# Reshaping an antibody interface against a DUF6922 domain-containing protein

The starting design was an antibody Fv, a pair of heavy and light variable domains, modelled against a DUF6922 domain-containing protein. All structures and changes in binding described here were predicted by computer, not measured.

Target sequence: MVERMLKPGDKLPKKLRSLFWDYDLEAIDLEEDKVLIIRRVLSRGSVEDLKWLRRTIGDEEIKGFLLKTKGRGIEKRRLRFYGVIFGLPDKKVREWLKDPSRRIWDERCRG

Starting design: VH: EVQLLESGGGLVQPGGSLRLSCAASGLTYSHYNMTWVRQAPGKGLEWVSGINSKGDQTYYADSVKGRFTISRDNSKNTLYLQMNSLRAEDTAVYYCAKLHHSFFTIEYWGQGTLVTVSS VL: DIQMTQSPSSLSASVGDRVTITCRSSQGTFDNFAWYQQKPEKAPQSLIYAAFFLHSGVPSRFSGSGSGTDFTLTISNLQPEDFATYYCQQSLNEPLTFGGGTKVEIK

Folding the sequences together gives this model.
């Protein structure tokens, strides 16, 4: 049984405010908005934000997000780093990075 | 459990007016954007209108712009749709819906209320 | 406006089958995409959000995939309660738009 550090309904740390500039941070719910939180931290978060995400959400759910999305919308250097961190097979990450369908995502995320 | 309960539907003549209400419970209502979606009998889903969590930004489909007004009262956990200058093509079941914070997709739907515009 | 082209408009399948419903957007919608299920005489229910993720309480036999403009809903091991009409929706740009629907009939 895995013990959780935060429970559904817990407020997000104020240090995350810059990742959620377009929201009232207090309106964001950890469980309800889990996918949004994972995406923002993986796409634009700091090393400290990533450490918080791993403690709070857990590596299995973060890995699950990466597998479902195939790392789309995450810059290639970040995705390679996450492949190492979360134990994704190197062959799988290379296949994702080479997939032509990824181009549309990469072009939209270059902001 | 999130619940959205629409009311105020009924039979109205063309050119008439009707006000729909949606009572929300099981959520911190003031945190969420809300929308109205309608479905004409035997037809698909059509987005009608949306409103942000504070109520100061409103959005309308072209087919209802200028005739319909979305509003909310966060103190009463209630969403409204004022429908004026009603036409036969406005006949539909009207659904209140709660939007997801991210992505603006619908998370929860109400039961619907039928509006019939007929002579 | 972003047009959502959904296909097929209807299909018949047997219990246990694997069915696939497709939806194409006229421009990239990425994470701003969802699937809804509507059973006869009922309000729609949320099925999949952010193209890939199951709404709470949705059985794992449902899955979503997508390339940014081309999206699929897959139902593996079709069950009698899956008889319904399915709608895709984009939520990237106003006006929010839905696909035309796919009616799944169990034969």
């Amino acid at each position: 049984m895995v013990e959780r550090m935060l429970k559904p309904g817990d407020k997000l740390p104020k240090k995350l405010r810059s990742l959620f500039w377009d929201y009232d941070l207090e309106a964001i719910d950890l469980e309800e908005d889990k996918v949004l939180i994972i995406r923002r931290v993986l796409s634009r978060g700091s090393v400290e934000d990533l450490k918080w995400l791993r403690r709070t959400i857990g590596d299995e759910e973060i890995k699950g997000f990466l597998l479902k999305t195939k790392g789309r919308g995450i810059e290639k250097r970040r995705l390679r780093f996450y492949g190492v961190i979360f134990g994704l097979p190197d062959k799988k990450v290379r296949e994702w990075l080479k997939d032509p369908s990824r181009r549309i995502w990469d072009e939209r995320c270059r902001g | 459990e999130v619940q959205l309960l629409e009311s105020g539907g009924g039979l109205v003549q063309p050119g008439g007016s009707l006000r729909l209400s949606c009572a929300a419970s099981g959520l911190t209502y003031s945190h969420y954007n809300m929308t109205w979606v309608r479905q004409a009998p035997g037809k698909g889903l059509e987005w009608v209108s949306g409103i942000n969590s504070k109520g100061d930004q409103t959005y309308y489909a072209d087919s209802v712009k200028g005739r319909f007004t979305i509003s909310r009262d966060n103190s009463k956990n209630t969403l409204y749709l004022q429908m004026n200058s009603l036409r036969a093509e406005d006949t539909a079941v009207y659904y209140c819906a709660k939007l997801h914070h991210s992505f603006f997709t619908i998370e929860y739907w109400g039961q619907g209320t039928l509006v019939t515009v007929s002579s | 406006d972003i047009q959502m082209t959904q296909s097929p408009s209807s299909l018949s399948a047997s219990v246990g089958d694997r069915v696939t419903i497709t939806c194409r957007s006229s421009q990239g919608t990425f994470d701003n995409f969802a699937w809804y299920q509507q059973k006869p005489e009922k309000a729609p229910q949320s099925l999949i959000y952010a193209a890939f993720f199951l709404h709470s309480g949705v059985p794992s036999r449902f899955s979503g995939s997508g390339s940014g403009t081309d999206f699929t809903l897959t139902i593996s091991n079709l069950q009698p309660e899956d008889f319904a009409t399915y709608y895709c929706q984009q939520s990237l740009n106003e006006p929010l738009t839905f696909g035309g629907g796919t009616k799944v009939e169990i034969k």

Positions are numbered sequentially along each chain, without an antibody numbering scheme. Binder residues are labelled heavy or light.

The heavy chain sat over an acidic stretch of the target. Heavy K98 formed a salt bridge with target E32, heavy Y32 hydrogen-bonded to the same residue, and heavy E107 lay close by. Heavy H101 reached target Y23, A27, I28 and D33, while heavy S102 and F103 rested on target L36 and V35, respectively.

The light chain covered a more basic, largely helical surface. Light F30 lay against target I104, W105 and R108, and light D31 paired with target R39. Light Y49, F52 and F53 spread across a patch that included target V35, F65, K68 and T69.

Each mutant was built from the best design so far, called the reference, and compared with it. The starting design was the first reference.

## Around target E32 and R108

The first mutant changed H to L at heavy position 31 and H to I at heavy position 100. Its engagement with the target was predicted to fade. Heavy H31 had rested on target A27, and heavy H100 had only grazed target E32 and D33. Both mutations replaced a polar ring with a purely hydrophobic side chain, but the mutant could not be placed reliably on the target, so no new contacts were available to explain the result. The reference stayed as it was.

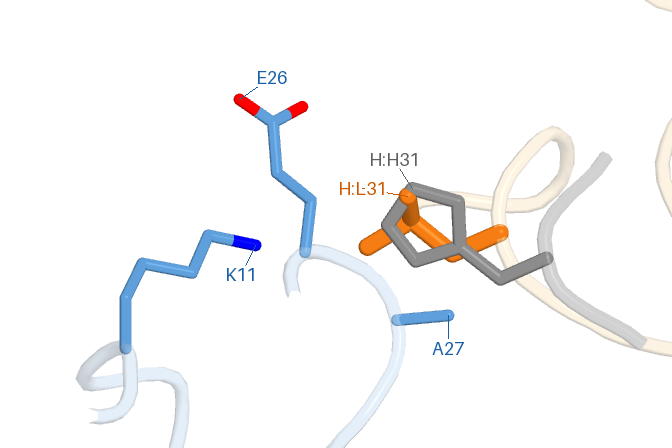
H to L at heavy position 31 beside target K11, E26 and A27, with the old side chain in gray, the new one in orange and the target's residues in blue. These views use one predicted model apiece and draw its polar contacts as dashes; the text goes by what most predictions agree on, which may be fewer bonds.

The next mutant combined E to N at heavy position 107 with F to Y at light position 30. Relative to the reference, the predicted interaction was stronger. Heavy E107 had held a negative charge near target E32, whereas the neutral asparagine hydrogen-bonded to it. Light Y30 kept the phenylalanine's contacts with target I104, W105 and R108. Backbone hydrogen bonds were lost between heavy H101 and target Y23 and between light S67 and target W105. Relief of charge repulsion was a plausible source of the gain, although the two mutations could not be credited separately. Both were carried forward.

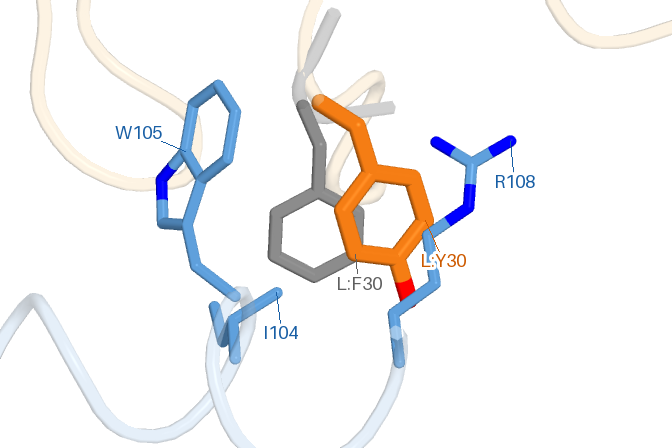
F to Y at light position 30, with target I104, W105 and R108.

H to Y at heavy position 101 came next, and against the reference it lost on predicted affinity. The histidine had touched target Y23, A27 and D33 and hydrogen-bonded to D33. The larger tyrosine kept those surface contacts, added target I28 and bonded to the backbone of target D24, but gave up the bond to D33. In this setting, leaving that carboxylate without its partner may have cost more than the extra reach returned. The histidine was retained.

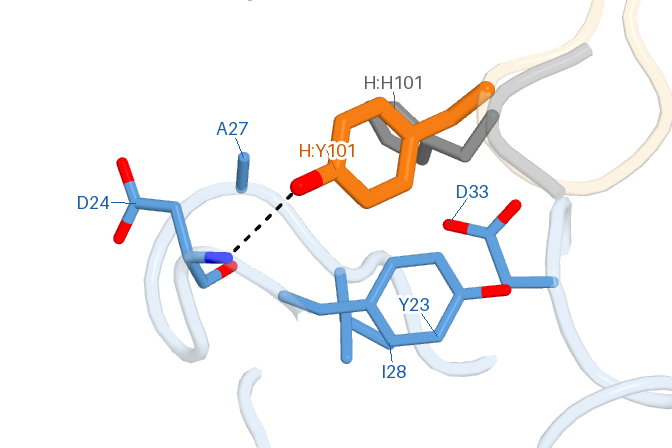
H to Y at heavy position 101, among target Y23, D24, A27, I28 and D33.

## The light-chain face

For F to L at light position 52, the computed binding call was a gain. In the model of the reference, the phenylalanine only skimmed target K68, T69, R72 and W105. Leucine settled against K68 and T69, and light S67 gained contact with target R72. The branched side chain probably fitted the nonpolar parts of the lysine and threonine more closely than phenylalanine had. This mutant became the reference.

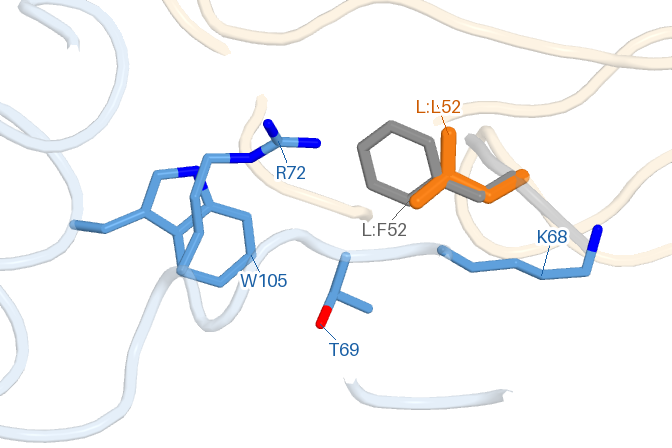
F to L at light position 52, near target K68, T69, R72 and W105.

The following mutant made two reversions, Y to F at light position 30 and L to F at light position 52. Its modelled engagement weakened. Light F30 touched target I104, W105 and R108 just as the tyrosine had. Light F52, however, traded leucine's close fit on target K68 and T69 for glancing contact with K68 and R72, and light S67 slipped off R72. This agreed with the earlier preference for leucine and left the value of the tyrosine hydroxyl unsettled. Neither reversion was kept.

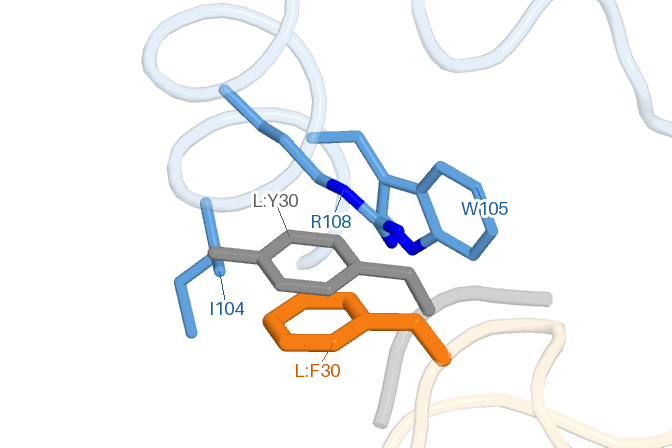
Y to F at light position 30, alongside target I104, W105 and R108.

D to S at light position 31 was then paired with Y to H at light position 49. The interaction was predicted to be far weaker than that of the reference. Light D31 had formed a salt bridge with target R39 and leaned on target W105, but the short, uncharged serine hardly reached either. Light H49 likewise kept only a trace of the tyrosine's contact with target V35. Elsewhere, heavy S102, heavy F103 and light S67 lost contact with target Y23, V35 and R72, respectively. Removing a charge pair and a hydrophobic contact together seemed to loosen the wider interface, though each mutation's share was unknown. Both were discarded.

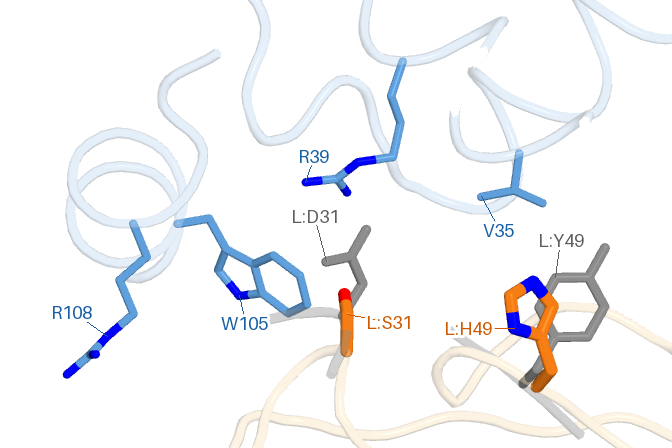
D to S at light position 31 and Y to H at light position 49, with target V35, R39, W105 and R108.

Another mutant joined H to N at heavy position 31 with Y to E at light position 30, and it fell behind the reference on predicted affinity. Heavy N31 rested on target A27 as the histidine had. Light E30 formed a salt bridge with target R108 but no longer covered target I104 and W105. Heavy H101 also parted from target A27, and light S67 from target R72. The contacts pointed toward the missing aromatic ring, without excluding an effect of the heavy mutation. The reference was unchanged.

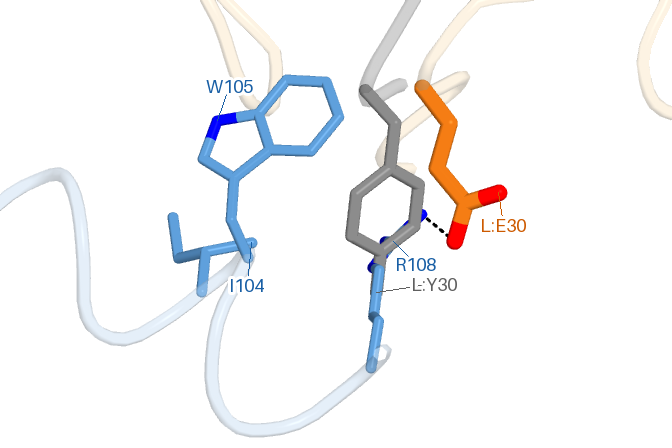
Y to E at light position 30, facing target I104, W105 and R108.

Y to D at light position 30 was tested alone, and the computed call was a loss of binding. Aspartate also formed a salt bridge with target R108, while giving up the tyrosine's broad contact with target I104, W105 and R108. Light S67 again left target R72. A charge pair must compete with water, and here it apparently could not replace a ring lying across nonpolar surface. Tyrosine stayed.

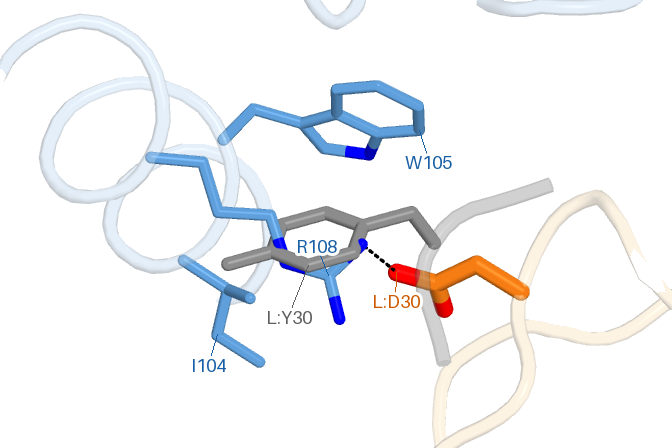
Y to D at light position 30, with target I104, W105 and R108.

With Y to R at heavy position 32 and F to L at light position 53, predicted engagement fell sharply. Heavy Y32 had been only lightly in touch with target A27, D29 and E32 in the reference, whereas light F53 had spanned target V35, F65, K68 and T69. Shrinking such a well-connected ring could have been costly, as could introducing the long, charged arginine. The modelling found no dependable binding arrangement for the mutant, so these explanations remained conjecture. Neither mutation was adopted.

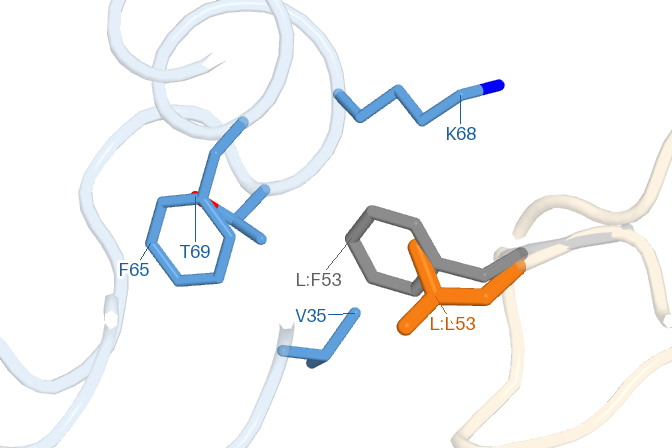
F to L at light position 53 near target V35, F65, K68 and T69, with the mutant laid onto the earlier design's pose.

## CDR-H3 and the surrounding loops

F to W at heavy position 103 made the predicted interaction neither stronger nor weaker. The phenylalanine had contacted target V35, and tryptophan extended this to target L36. Heavy S102 meanwhile exchanged its surface contact with target Y23 for a hydrogen bond. The site evidently had room for a larger ring but offered no clear reward for it, and phenylalanine remained.

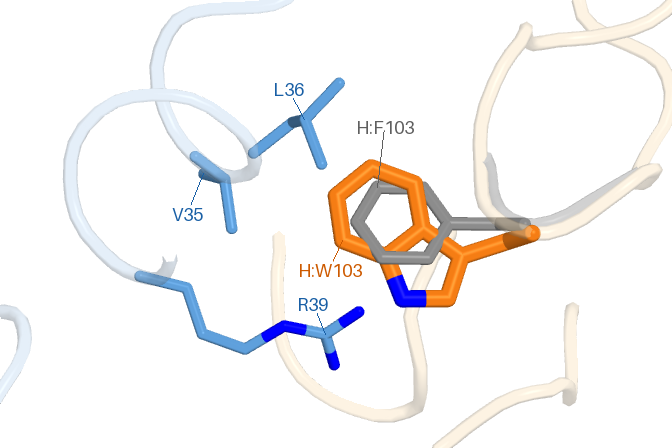
F to W at heavy position 103, beside target V35, L36 and R39.

The next mutant brought together H to I at heavy position 100 and H to Y at heavy position 101. Against the reference, it won on predicted affinity. Heavy I100 lay against target E32, which the histidine had only brushed. Heavy Y101 contacted target Y23, A27 and I28 and bonded to the backbone of target D24, again giving up the bond to target D33. This time heavy S102 took over, bonding to D33 through both its side chain and its backbone. It also replaced its surface contact with target Y23 by a backbone hydrogen bond, while heavy H31 left target A27.

Each mutation had appeared earlier in a mutant predicted to bind less well. Together they may have settled the loop so that the serine could satisfy D33, although the reference had also acquired light L52 since those tests. The pair was carried forward.

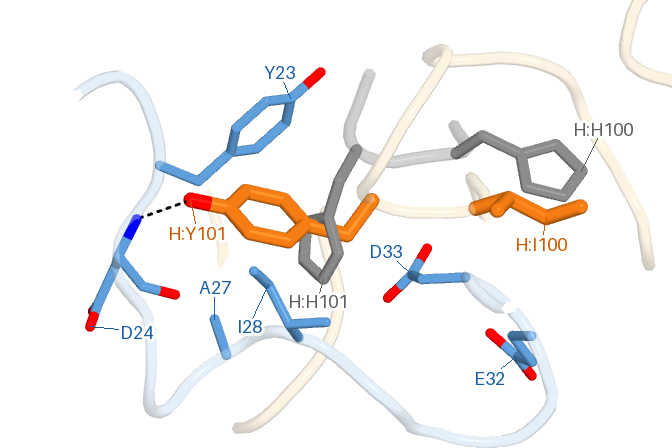
H to Y at heavy position 101 and H to I at heavy position 100, with target Y23, D24, A27, I28, E32 and D33.

Y to D at light position 30 was repeated on this new reference, and the predicted call was again a loss. Aspartate once more replaced the ring's contact with target I104, W105 and R108 by a salt bridge to R108. Light S67 picked up contact with target W105, but this was apparently not enough. The preference for tyrosine had therefore held in both backgrounds, and it was kept.

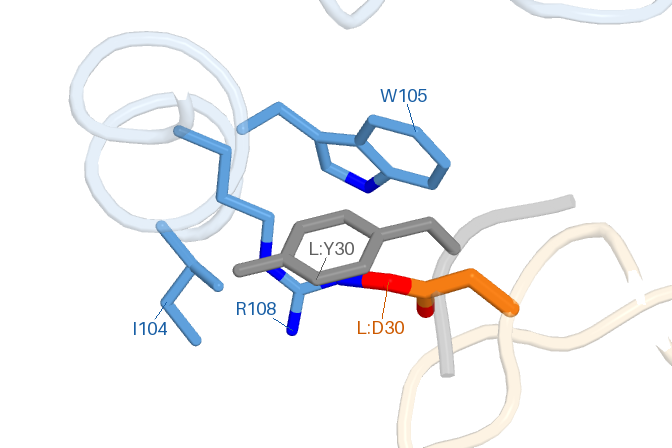
Y to D at light position 30, next to target I104, W105 and R108.

When H to L at heavy position 31 was made on its own, predicted engagement remained about steady. The histidine no longer had a consistent partner on the target, and leucine merely grazed target K11. The position appeared peripheral in this background, so histidine stayed.

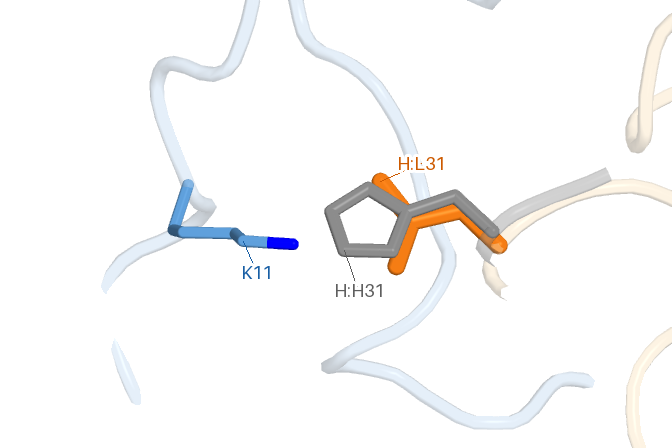
H to L at heavy position 31, near target K11.

S to V at heavy position 102, together with Y to Q at light position 30, made the modelled interaction weaker. Heavy V102 touched target Y23, D33 and L36 and kept the backbone bond to D33. Lacking a hydroxyl, it lost the serine's side-chain bond to D33, and the backbone bond to Y23 went too. Light Q30 reached target R108 but not I104 or W105, and heavy F103 lost the contact it had by then made with target L36. Either mutation could have accounted for the decline, and both were dropped.

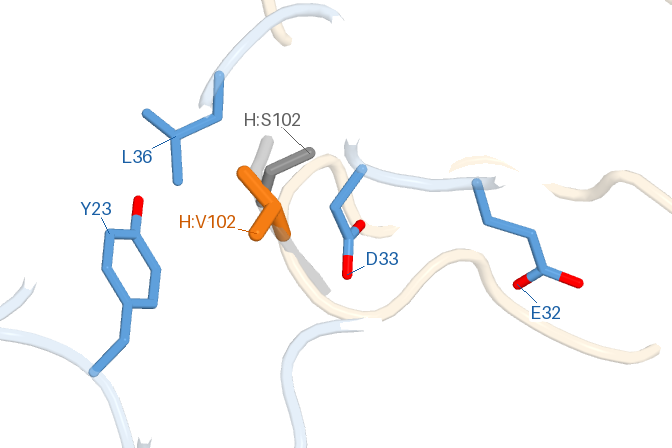
S to V at heavy position 102, among target Y23, E32, D33 and L36.

F to V at heavy position 103 was combined with L to Y at light position 52, and the mutant roughly tied with the reference on predicted affinity. Heavy V103 kept no lasting contact where phenylalanine had met target V35 and L36, and heavy S102 lost its backbone bond to target Y23. Light L52 had rested on target T69 in this reference. Tyrosine contacted both K68 and T69, formed a backbone hydrogen bond with K68 and, unlike phenylalanine before it, hydrogen-bonded to target R72. Gains in one chain may have offset losses in the other, or both effects may have been small. The reference stood.

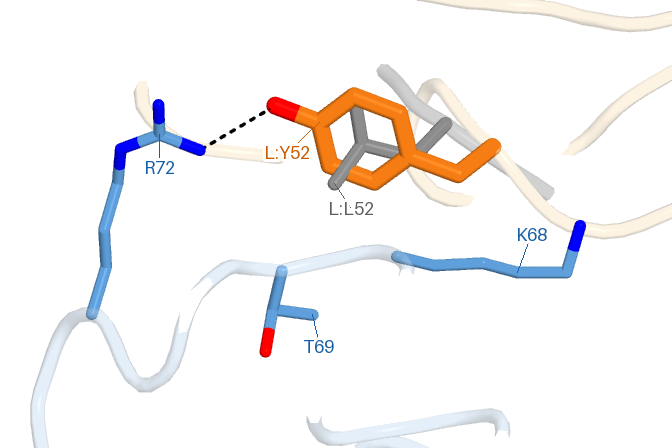
L to Y at light position 52, with target K68, T69 and R72.

## The assembled interface

The best design overall carried H to I at position 100, H to Y at position 101 and E to N at position 107 in the heavy chain, with F to Y at position 30 and F to L at position 52 in the light chain. It was predicted to bind far better than the starting design, and its interface was modelled with confidence.

Final design: VH: EVQLLESGGGLVQPGGSLRLSCAASGLTYSHYNMTWVRQAPGKGLEWVSGINSKGDQTYYADSVKGRFTISRDNSKNTLYLQMNSLRAEDTAVYYCAKLIYSFFTINYWGQGTLVTVSS VL: DIQMTQSPSSLSASVGDRVTITCRSSQGTYDNFAWYQQKPEKAPQSLIYAALFLHSGVPSRFSGSGSGTDFTLTISNLQPEDFATYYCQQSLNEPLTFGGGTKVEIK

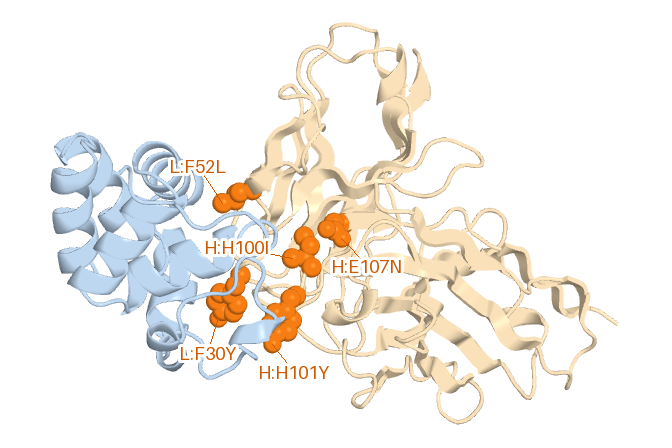
The whole final complex, with the target in pale blue, the binder in pale orange and the side chains that differ from the start as orange spheres.

On the acidic side of the target, the predictions favored a positive charge and a neutral hydrogen-bonding group beside E32, supplied by heavy K98 and N107. They favored heavy I100 and Y101 as a pair, covering target E32, Y23, A27 and I28, with a small hydroxyl side chain at heavy 102 to bond to target D33. Heavy 103 accepted either phenylalanine or tryptophan, and heavy 31 mattered little in the final background.

On the basic side, they favored an aromatic ring at light 30 across target I104, W105 and R108, and leucine over phenylalanine at light 52. They also supported keeping the acid at light 31 opposite target R39 and the rings at light 49 and 53 around target V35, although those positions were only changed in double mutants.

The predictions argued against a negative charge next to target E32, against leaving target D33 without a hydrogen-bond partner, and most consistently against trading the ring at light 30 for a salt bridge to target R108.